Engineer: The target is an SH3 domain-containing protein from Neoheterodontei, possibly a single domain of it: MFYEVPPPAKPVDNDLPEKYIYTVMSTHTYKGEDDDELSFDAHEVIYVIYYDDPDEQDPGWLMGVRKLDGQKGVFPENFTRKV

The starting design is an 81-residue minibinder: QSPESLLRRLEDIISNNPNIEAARGQVPRSKGRRVRRLVRLVKANEKAGSSPRRVARLRRKAIQDLREFIRLLEEALRRVQ

Here is the predicted structure of the unmutated complex.
Amino acid sequence: MFYEVPPPAKPVDNDLPEKYIYTVMSTHTYKGEDDDELSFDAHEVIYVIYYDDPDEQDPGWLMGVRKLDGQKGVFPENFTRKV
Amino acid sequence: QSPESLLRRLEDIISNNPNIEAARGQVPRSKGRRVRRLVRLVKANEKAGSSPRRVARLRRKAIQDLREFIRLLEEALRRVQ
Repeated sequence: MFYEVPPPAKPVDNDLPEKYIYTVMSTHTYKGEDDDELSFDAHEVIYVIYYDDPDEQDPGWLMGVRKLDGQKGVFPENFTRKV
Repeated sequence: QSPESLLRRLEDIISNNPNIEAARGQVPRSKGRRVRRLVRLVKANEKAGSSPRRVARLRRKAIQDLREFIRLLEEALRRVQ
């Protein structure tokens, strides 16, 4: 499973969240609708993290934390690019 | 058949059945969540101008999952009546 083999952490921000996997940057603005969704503006940094329960992962969605303010939620994977 | 027509059918099922809450309790919550999120992903990709192949793939997946969810919900409605 893609989430079970994270790459070694690179030297990055000391404020990386728990369960960090990798970093993405948003390419589009997204406005979340459900309470567990993450909203963001284009060109924001989001830290992708593991789901607490892997069975709650939905295809096409990632769990992440906004660097700007630490807000957590799920968001569309293809509205971002890996950096 | 389209994701939009299937959504309208689902809304009708929900609105027209007084036993709907009991029926929903017999369908895994993850099934409803996955359908709602997939439909939202379709709409978001259409708005963002994603490639026609990607949008078509997402729409086909949404149709599959909506049909399955509606089937499960209708079976549950029969059991609770």

How does it sit on the target?

Analyst: All structures and outcomes here are computed predictions, not measurements. The binder engages through its third helix, where arginines form salt bridges: Arg33 and Arg34 with target Asp58, Arg36 with target Asp34, Arg37 with target Asp36 and Asp58, and Arg40 with target Glu33, Asp34 and Glu37. Arg37 and Arg40 also lie against target Trp61.

Further along, binder Leu41 rests on target Gly60 and Pro76, Ala44 on target Tyr30 and Phe79, and Ala48 on that same Phe79. Binder Asn45 hydrogen-bonds to target Asn78.

Engineer: What verdict would you give the binder change p.Leu41Tyr?

Analyst: Unfavourable; predicted binding goes down. Leucine fits against target Gly60 and Pro76, while the tyrosine candidate has no reliable placement. Its ring may be too bulky there.

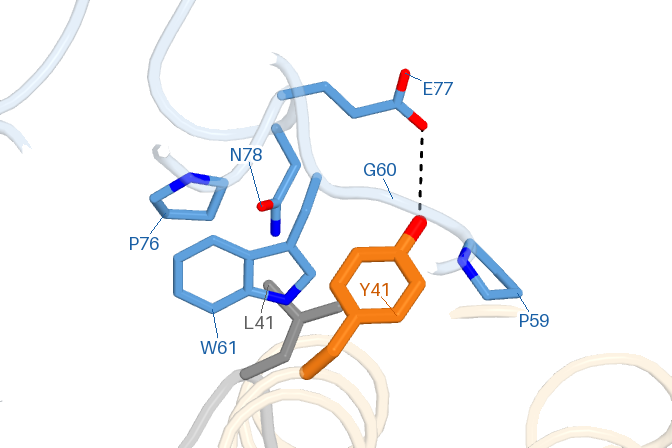
Close-up of p.Leu41Tyr, with the old side chain gray, the new one orange, and target residues including Gly60 and Pro76 blue. Only one of the repeated predictions is pictured each time, with dashes for its possible hydrogen bonds; the description keeps to bonds found in a majority of the models.

Engineer: Does p.Arg36Glu leave binding intact?

Analyst: No, it impairs predicted binding. The new arrangement is uncertain, but glutamate probably turns the attraction to target Asp34 into repulsion.

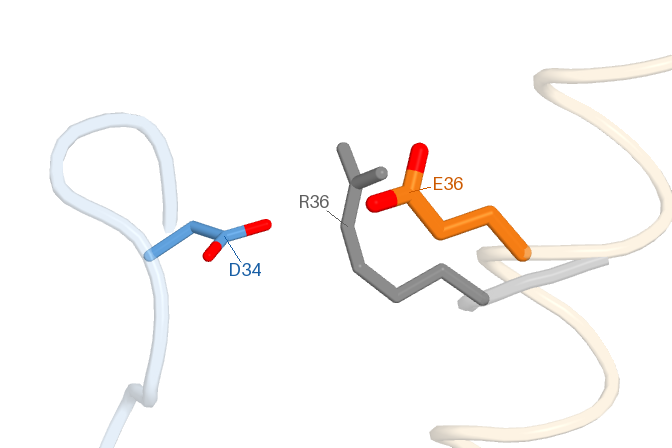
The change p.Arg36Glu beside target Asp34.

Engineer: Is p.Leu41His neutral as far as binding goes?

Analyst: No, it's predicted to be detrimental. Histidine's contacts are unresolved, though a polar ring seems a poor substitute for leucine against target Gly60 and Pro76.

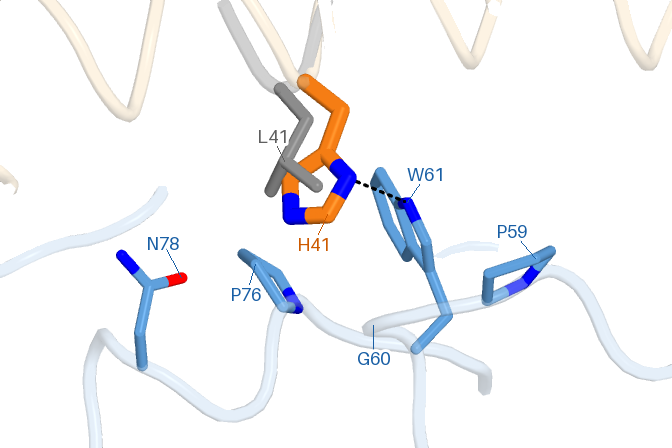
The change p.Leu41His near target Gly60, Trp61 and Pro76.

Engineer: Is p.Arg37Ile + p.Ala44Lys harmful or helpful to the complex?

Analyst: Harmful in the prediction, with no dependable pose. Isoleucine cannot keep the salt bridges to target Asp36 and Asp58, and lysine may crowd target Tyr30 and Phe79, where alanine fits. Either could be responsible.

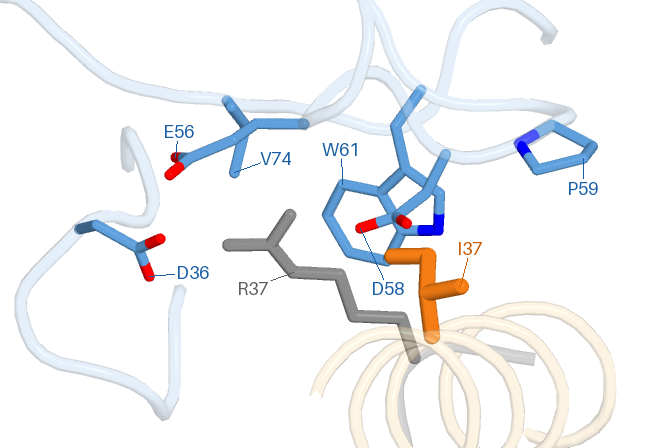
The change p.Arg37Ile, laid onto the earlier design's pose, near target Asp36, Asp58 and Trp61.

Engineer: Tell me whether p.Ala48Ser binds better or worse than the working design.

Analyst: Worse, as modelled. Alanine's methyl group meets target Phe79. Serine's position is uncertain, but its hydroxyl may suit that aromatic surface less well.

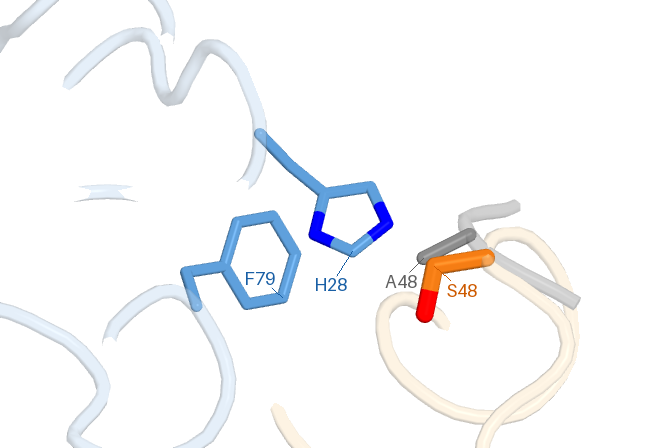
The change p.Ala48Ser with target His28 and Phe79.

Engineer: What is your verdict on p.Arg33Met + p.Ser50Tyr?

Analyst: Unfavourable; computed binding falls. Methionine lacks the charge that pairs with target Asp58, and tyrosine enlarges a loop residue that only grazes target Asn78. The lost charge is a plausible cause, but the pose is unclear and the effects are inseparable.

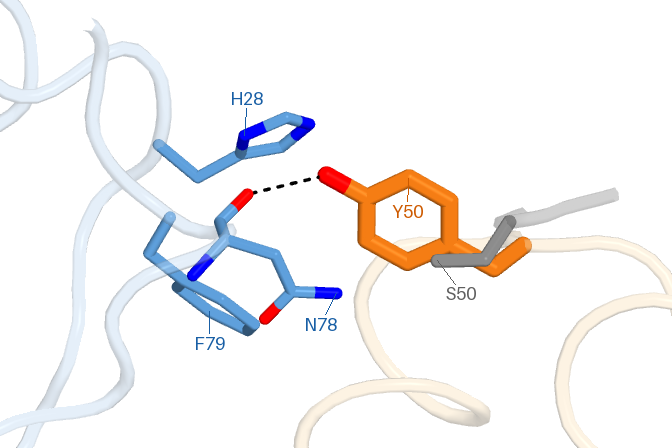
The change p.Ser50Tyr near target His28, Asn78 and Phe79.

Engineer: Does binding stay intact with p.Arg34Lys?

Analyst: No, it is predicted to weaken, and the placement becomes doubtful. Lysine keeps the positive charge, so the bridge to target Asp58 may depend on arginine's reach or its broad guanidinium group.

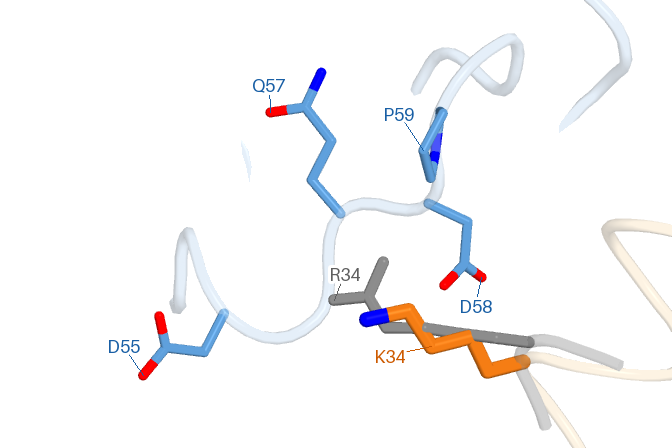
The change p.Arg34Lys beside target Asp58 and Pro59.

Engineer: Is p.Arg33Asn + p.Leu41Val a neutral pair?

Analyst: No, it's detrimental in the prediction, with no settled arrangement. Asparagine gives up the salt bridge to target Asp58, while the shorter valine may not reach target Gly60 and Pro76. Both could contribute.

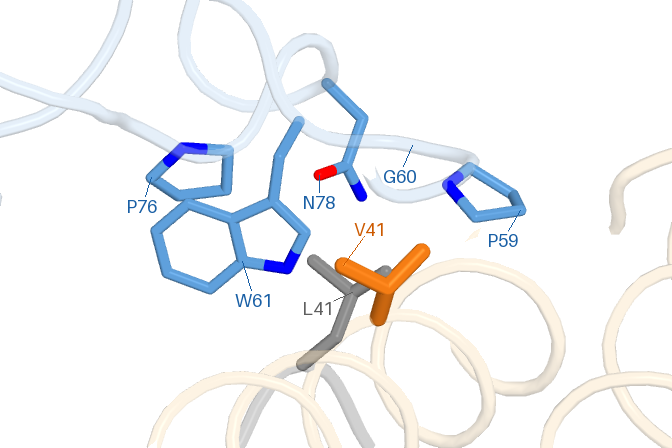
The change p.Leu41Val with target Gly60, Trp61 and Pro76.

Engineer: Does p.Arg40Gln + p.Gln64Arg harm or help the complex?

Analyst: It harms the modelled complex, leaving the new contacts unknown. Glutamine cannot replace arginine's salt bridges to target Glu33, Asp34 and Glu37. Binder Gln64, in the fourth helix, has no consistent target contact, so I suspect position 40, though this candidate doesn't isolate it.

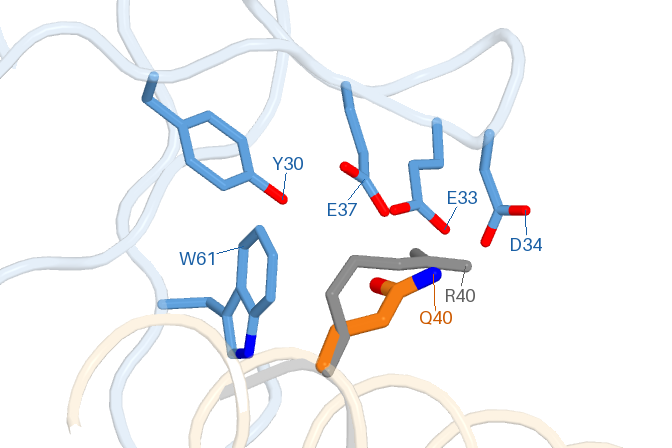
The change p.Arg40Gln, laid onto the earlier design's pose, near target Glu33, Asp34 and Glu37.

Engineer: Is binding better or worse with p.Asn45Tyr + p.Ala48Thr?

Analyst: Predicted to be worse. The pair replaces the hydrogen-bond partner of target Asn78 and the small residue against target Phe79. Added bulk at either site could interfere, but no trustworthy pose shows which.

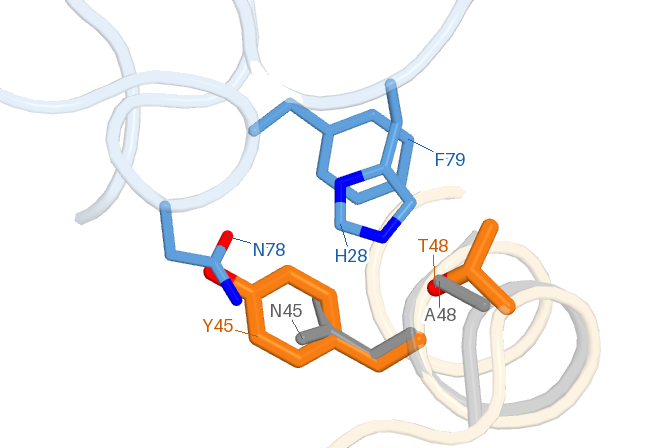
The pair p.Asn45Tyr + p.Ala48Thr, laid onto the earlier design's pose, near target His28, Asn78 and Phe79.

Engineer: How would you judge p.Arg40Glu + p.Ser50Thr?

Analyst: Unfavourable; expected binding drops. The geometry is uncertain, but target Glu33, Asp34 and Glu37 would probably repel glutamate where they attract arginine. The loop change near target Asn78 may also matter. The starting sequence remains the working design.

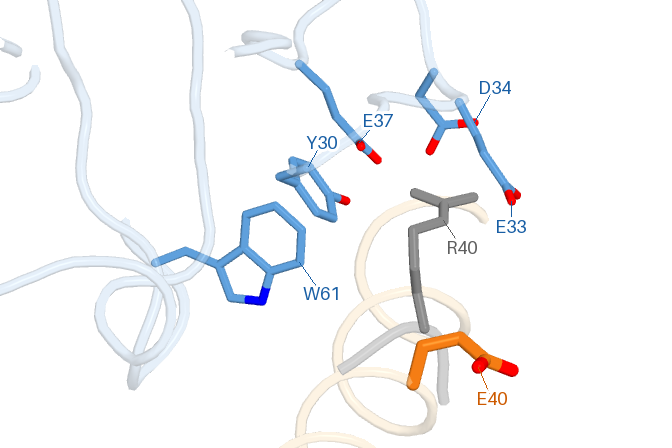
The change p.Arg40Glu with target Glu33, Asp34, Glu37 and Trp61.

Engineer: Does p.Arg54Leu leave binding intact?

Analyst: Yes, and it greatly improves predicted binding. In the binder's fourth helix, both arginine and leucine only brush target Asn78, so the contacts don't explain the gain. Leucine might steady the binder's fold or relieve crowding among its positive charges. The working design now carries Leu54.

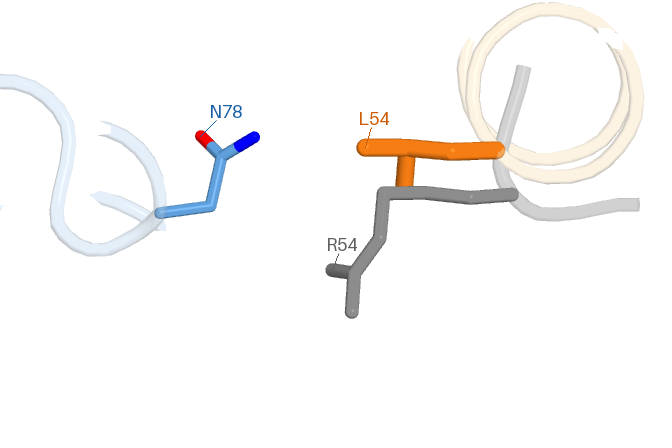
The change p.Arg54Leu beside target Asn78.

Engineer: Is p.Leu41Phe + p.Leu54Phe neutral on that background?

Analyst: No, it's predicted to be strongly detrimental. Binder Leu41 now nestles against target Gly60, Trp61 and Pro76, while Leu54 skims target Asn78. Neither phenylalanine can be placed reliably. A poorly fitting ring at 41 would agree with the tyrosine and histidine results, although position 54 may share the blame.

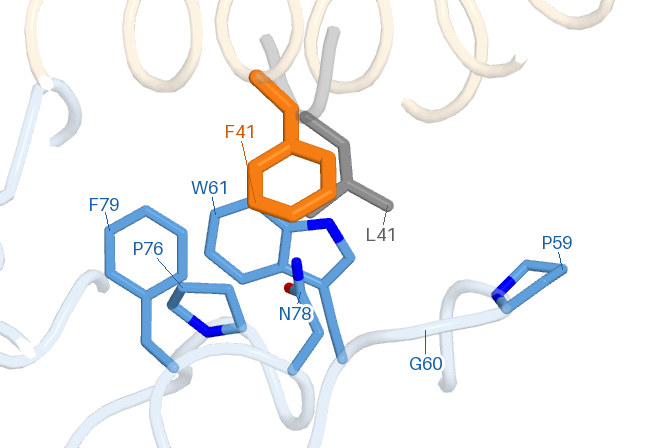
The change p.Leu41Phe near target Gly60, Trp61 and Pro76.

Engineer: Is p.Leu58Phe + p.Lys61Arg harmful or helpful?

Analyst: Helpful, as computed. Neither original fourth-helix residue holds a lasting target contact. Afterwards, binder Phe58 lightly touches target Asn78, and binder Arg61 just reaches target Pro59. The larger side chains may extend the interface edge, though neither earns the credit alone. Both join the working design.

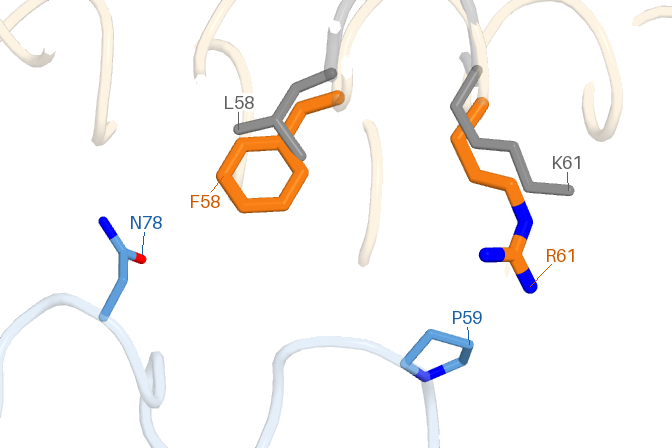
The pair p.Leu58Phe + p.Lys61Arg with target Pro59 and Asn78.

Engineer: Tell me whether p.Arg34Lys + p.Leu41Ile binds better or worse than that design.

Analyst: Far worse in the prediction, with no clear pose. In the working design, Arg34 leans on target Pro59, and Leu41 on target Gly60, Trp61 and Pro76. The changes preserve charge and hydrophobicity, which suggests that shape matters. Lysine alone is unfavourable in the starting design, so isoleucine's share is unknown.

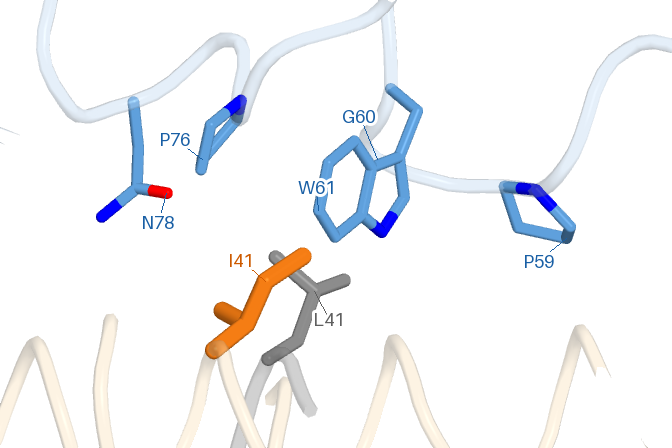
The change p.Leu41Ile beside target Gly60, Trp61 and Pro76.

Engineer: What verdict does p.Asn45Leu get?

Analyst: Very unfavourable; predicted binding falls sharply. Leucine is close to asparagine in size but cannot make its side-chain hydrogen bond to target Asn78. That loss is the likely cause, though the new contacts are unresolved.

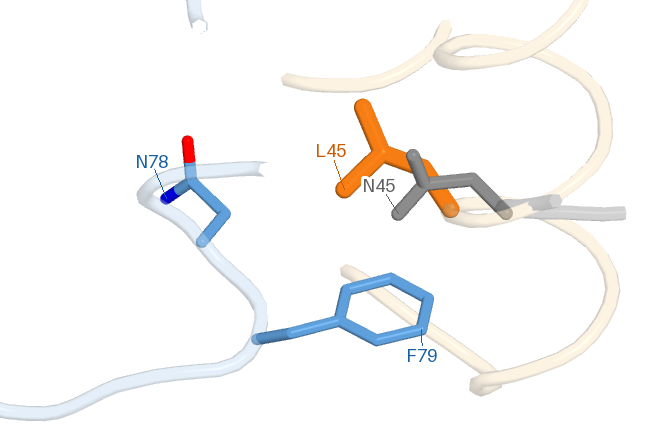
The change p.Asn45Leu near target Asn78 and Phe79.

Engineer: Does p.Leu38Gln preserve binding?

Analyst: Yes, and modelled binding improves. Leucine at this third-helix position has no regular target partner, whereas glutamine hydrogen-bonds to the backbone of target Pro59. Nearby, binder Arg34 gains packing against target Asp58 and binder Arg37 against target Val74, while binder Arg33 loses its packing against Asp58. The new bond may seat the helix more snugly. Gln38 is carried forward.

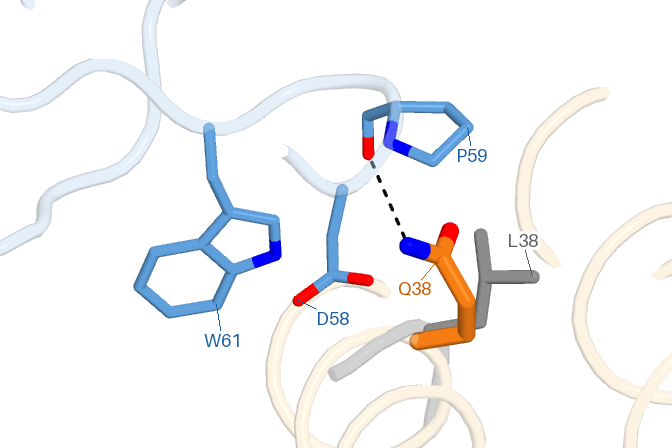
The change p.Leu38Gln with target Asp58, Pro59 and Trp61.

Engineer: Is p.Arg24Leu a neutral change?

Analyst: Yes, predicted binding is about the same. Neither residue at this second-helix position engages the target consistently, which probably explains it. The working design keeps Arg24.

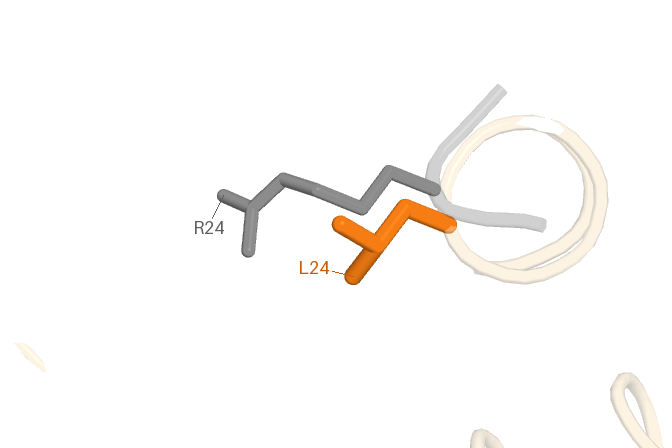
The change p.Arg24Leu, with no target residue close enough to draw.

Engineer: Is p.Asn45Ile harmful or helpful to the complex?

Analyst: Very harmful, as predicted, and the candidate cannot be positioned with confidence. Like leucine, isoleucine has no side-chain amide to offer target Asn78, which again points to that hydrogen bond. Asn45 stays.

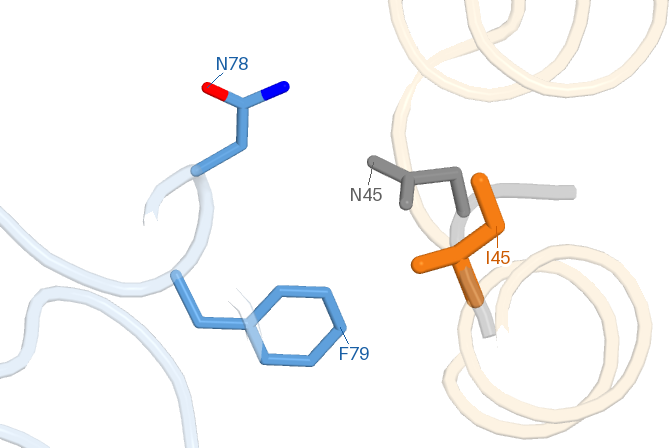
The change p.Asn45Ile beside target Asn78 and Phe79.

Engineer: Which design is best overall?

Analyst: The one carrying p.Leu38Gln + p.Arg54Leu + p.Leu58Phe + p.Lys61Arg: QSPESLLRRLEDIISNNPNIEAARGQVPRSKGRRVRRQVRLVKANEKAGSSPRLVARFRRRAIQDLREFIRLLEEALRRVQ

Its predicted binding is far better than the starting design's, and its interface is confidently modelled. The third helix still makes most contacts, while binder Phe58 and Arg61 now rest against target Asn78 and Pro59, respectively.

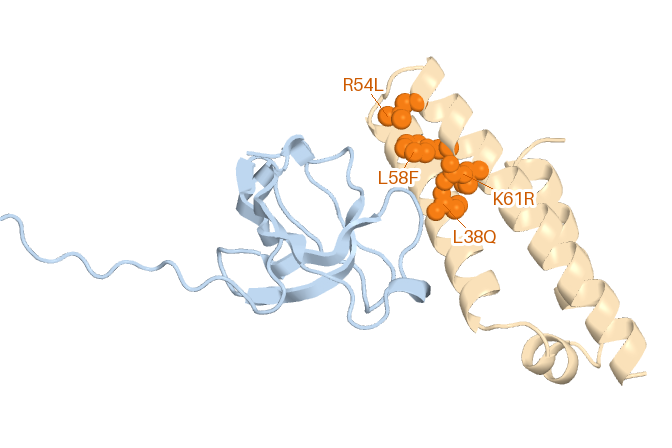
The whole final complex, with the target pale blue, the binder pale orange, and side chains that differ from the start as orange spheres.

Engineer: What does this target want from a binder?

Analyst: The predictions favour a helix presenting arginines at binder positions 33, 34, 36, 37 and 40 to the target's acidic loops, with Arg37 and Arg40 also covering target Trp61. They favour leucine at 41 against target Gly60, Trp61 and Pro76, and small alanines at 44 and 48 against target Phe79. Support for positions 33, 37, 40 and 44 comes only from contacts and paired changes.

Amides suit the hydrogen-bonding sites: binder Gln38 for the backbone of target Pro59, and binder Asn45 for target Asn78. On the fourth helix, Phe58 and Arg61 are favoured together, and Leu54 strongly so despite little contact.

The predictions argue against removing or reversing the interface arginines' charges, or even using lysine at 34. They also disfavour rings at 41, a hydroxyl at 48 and, especially, hydrophobic replacements for Asn45.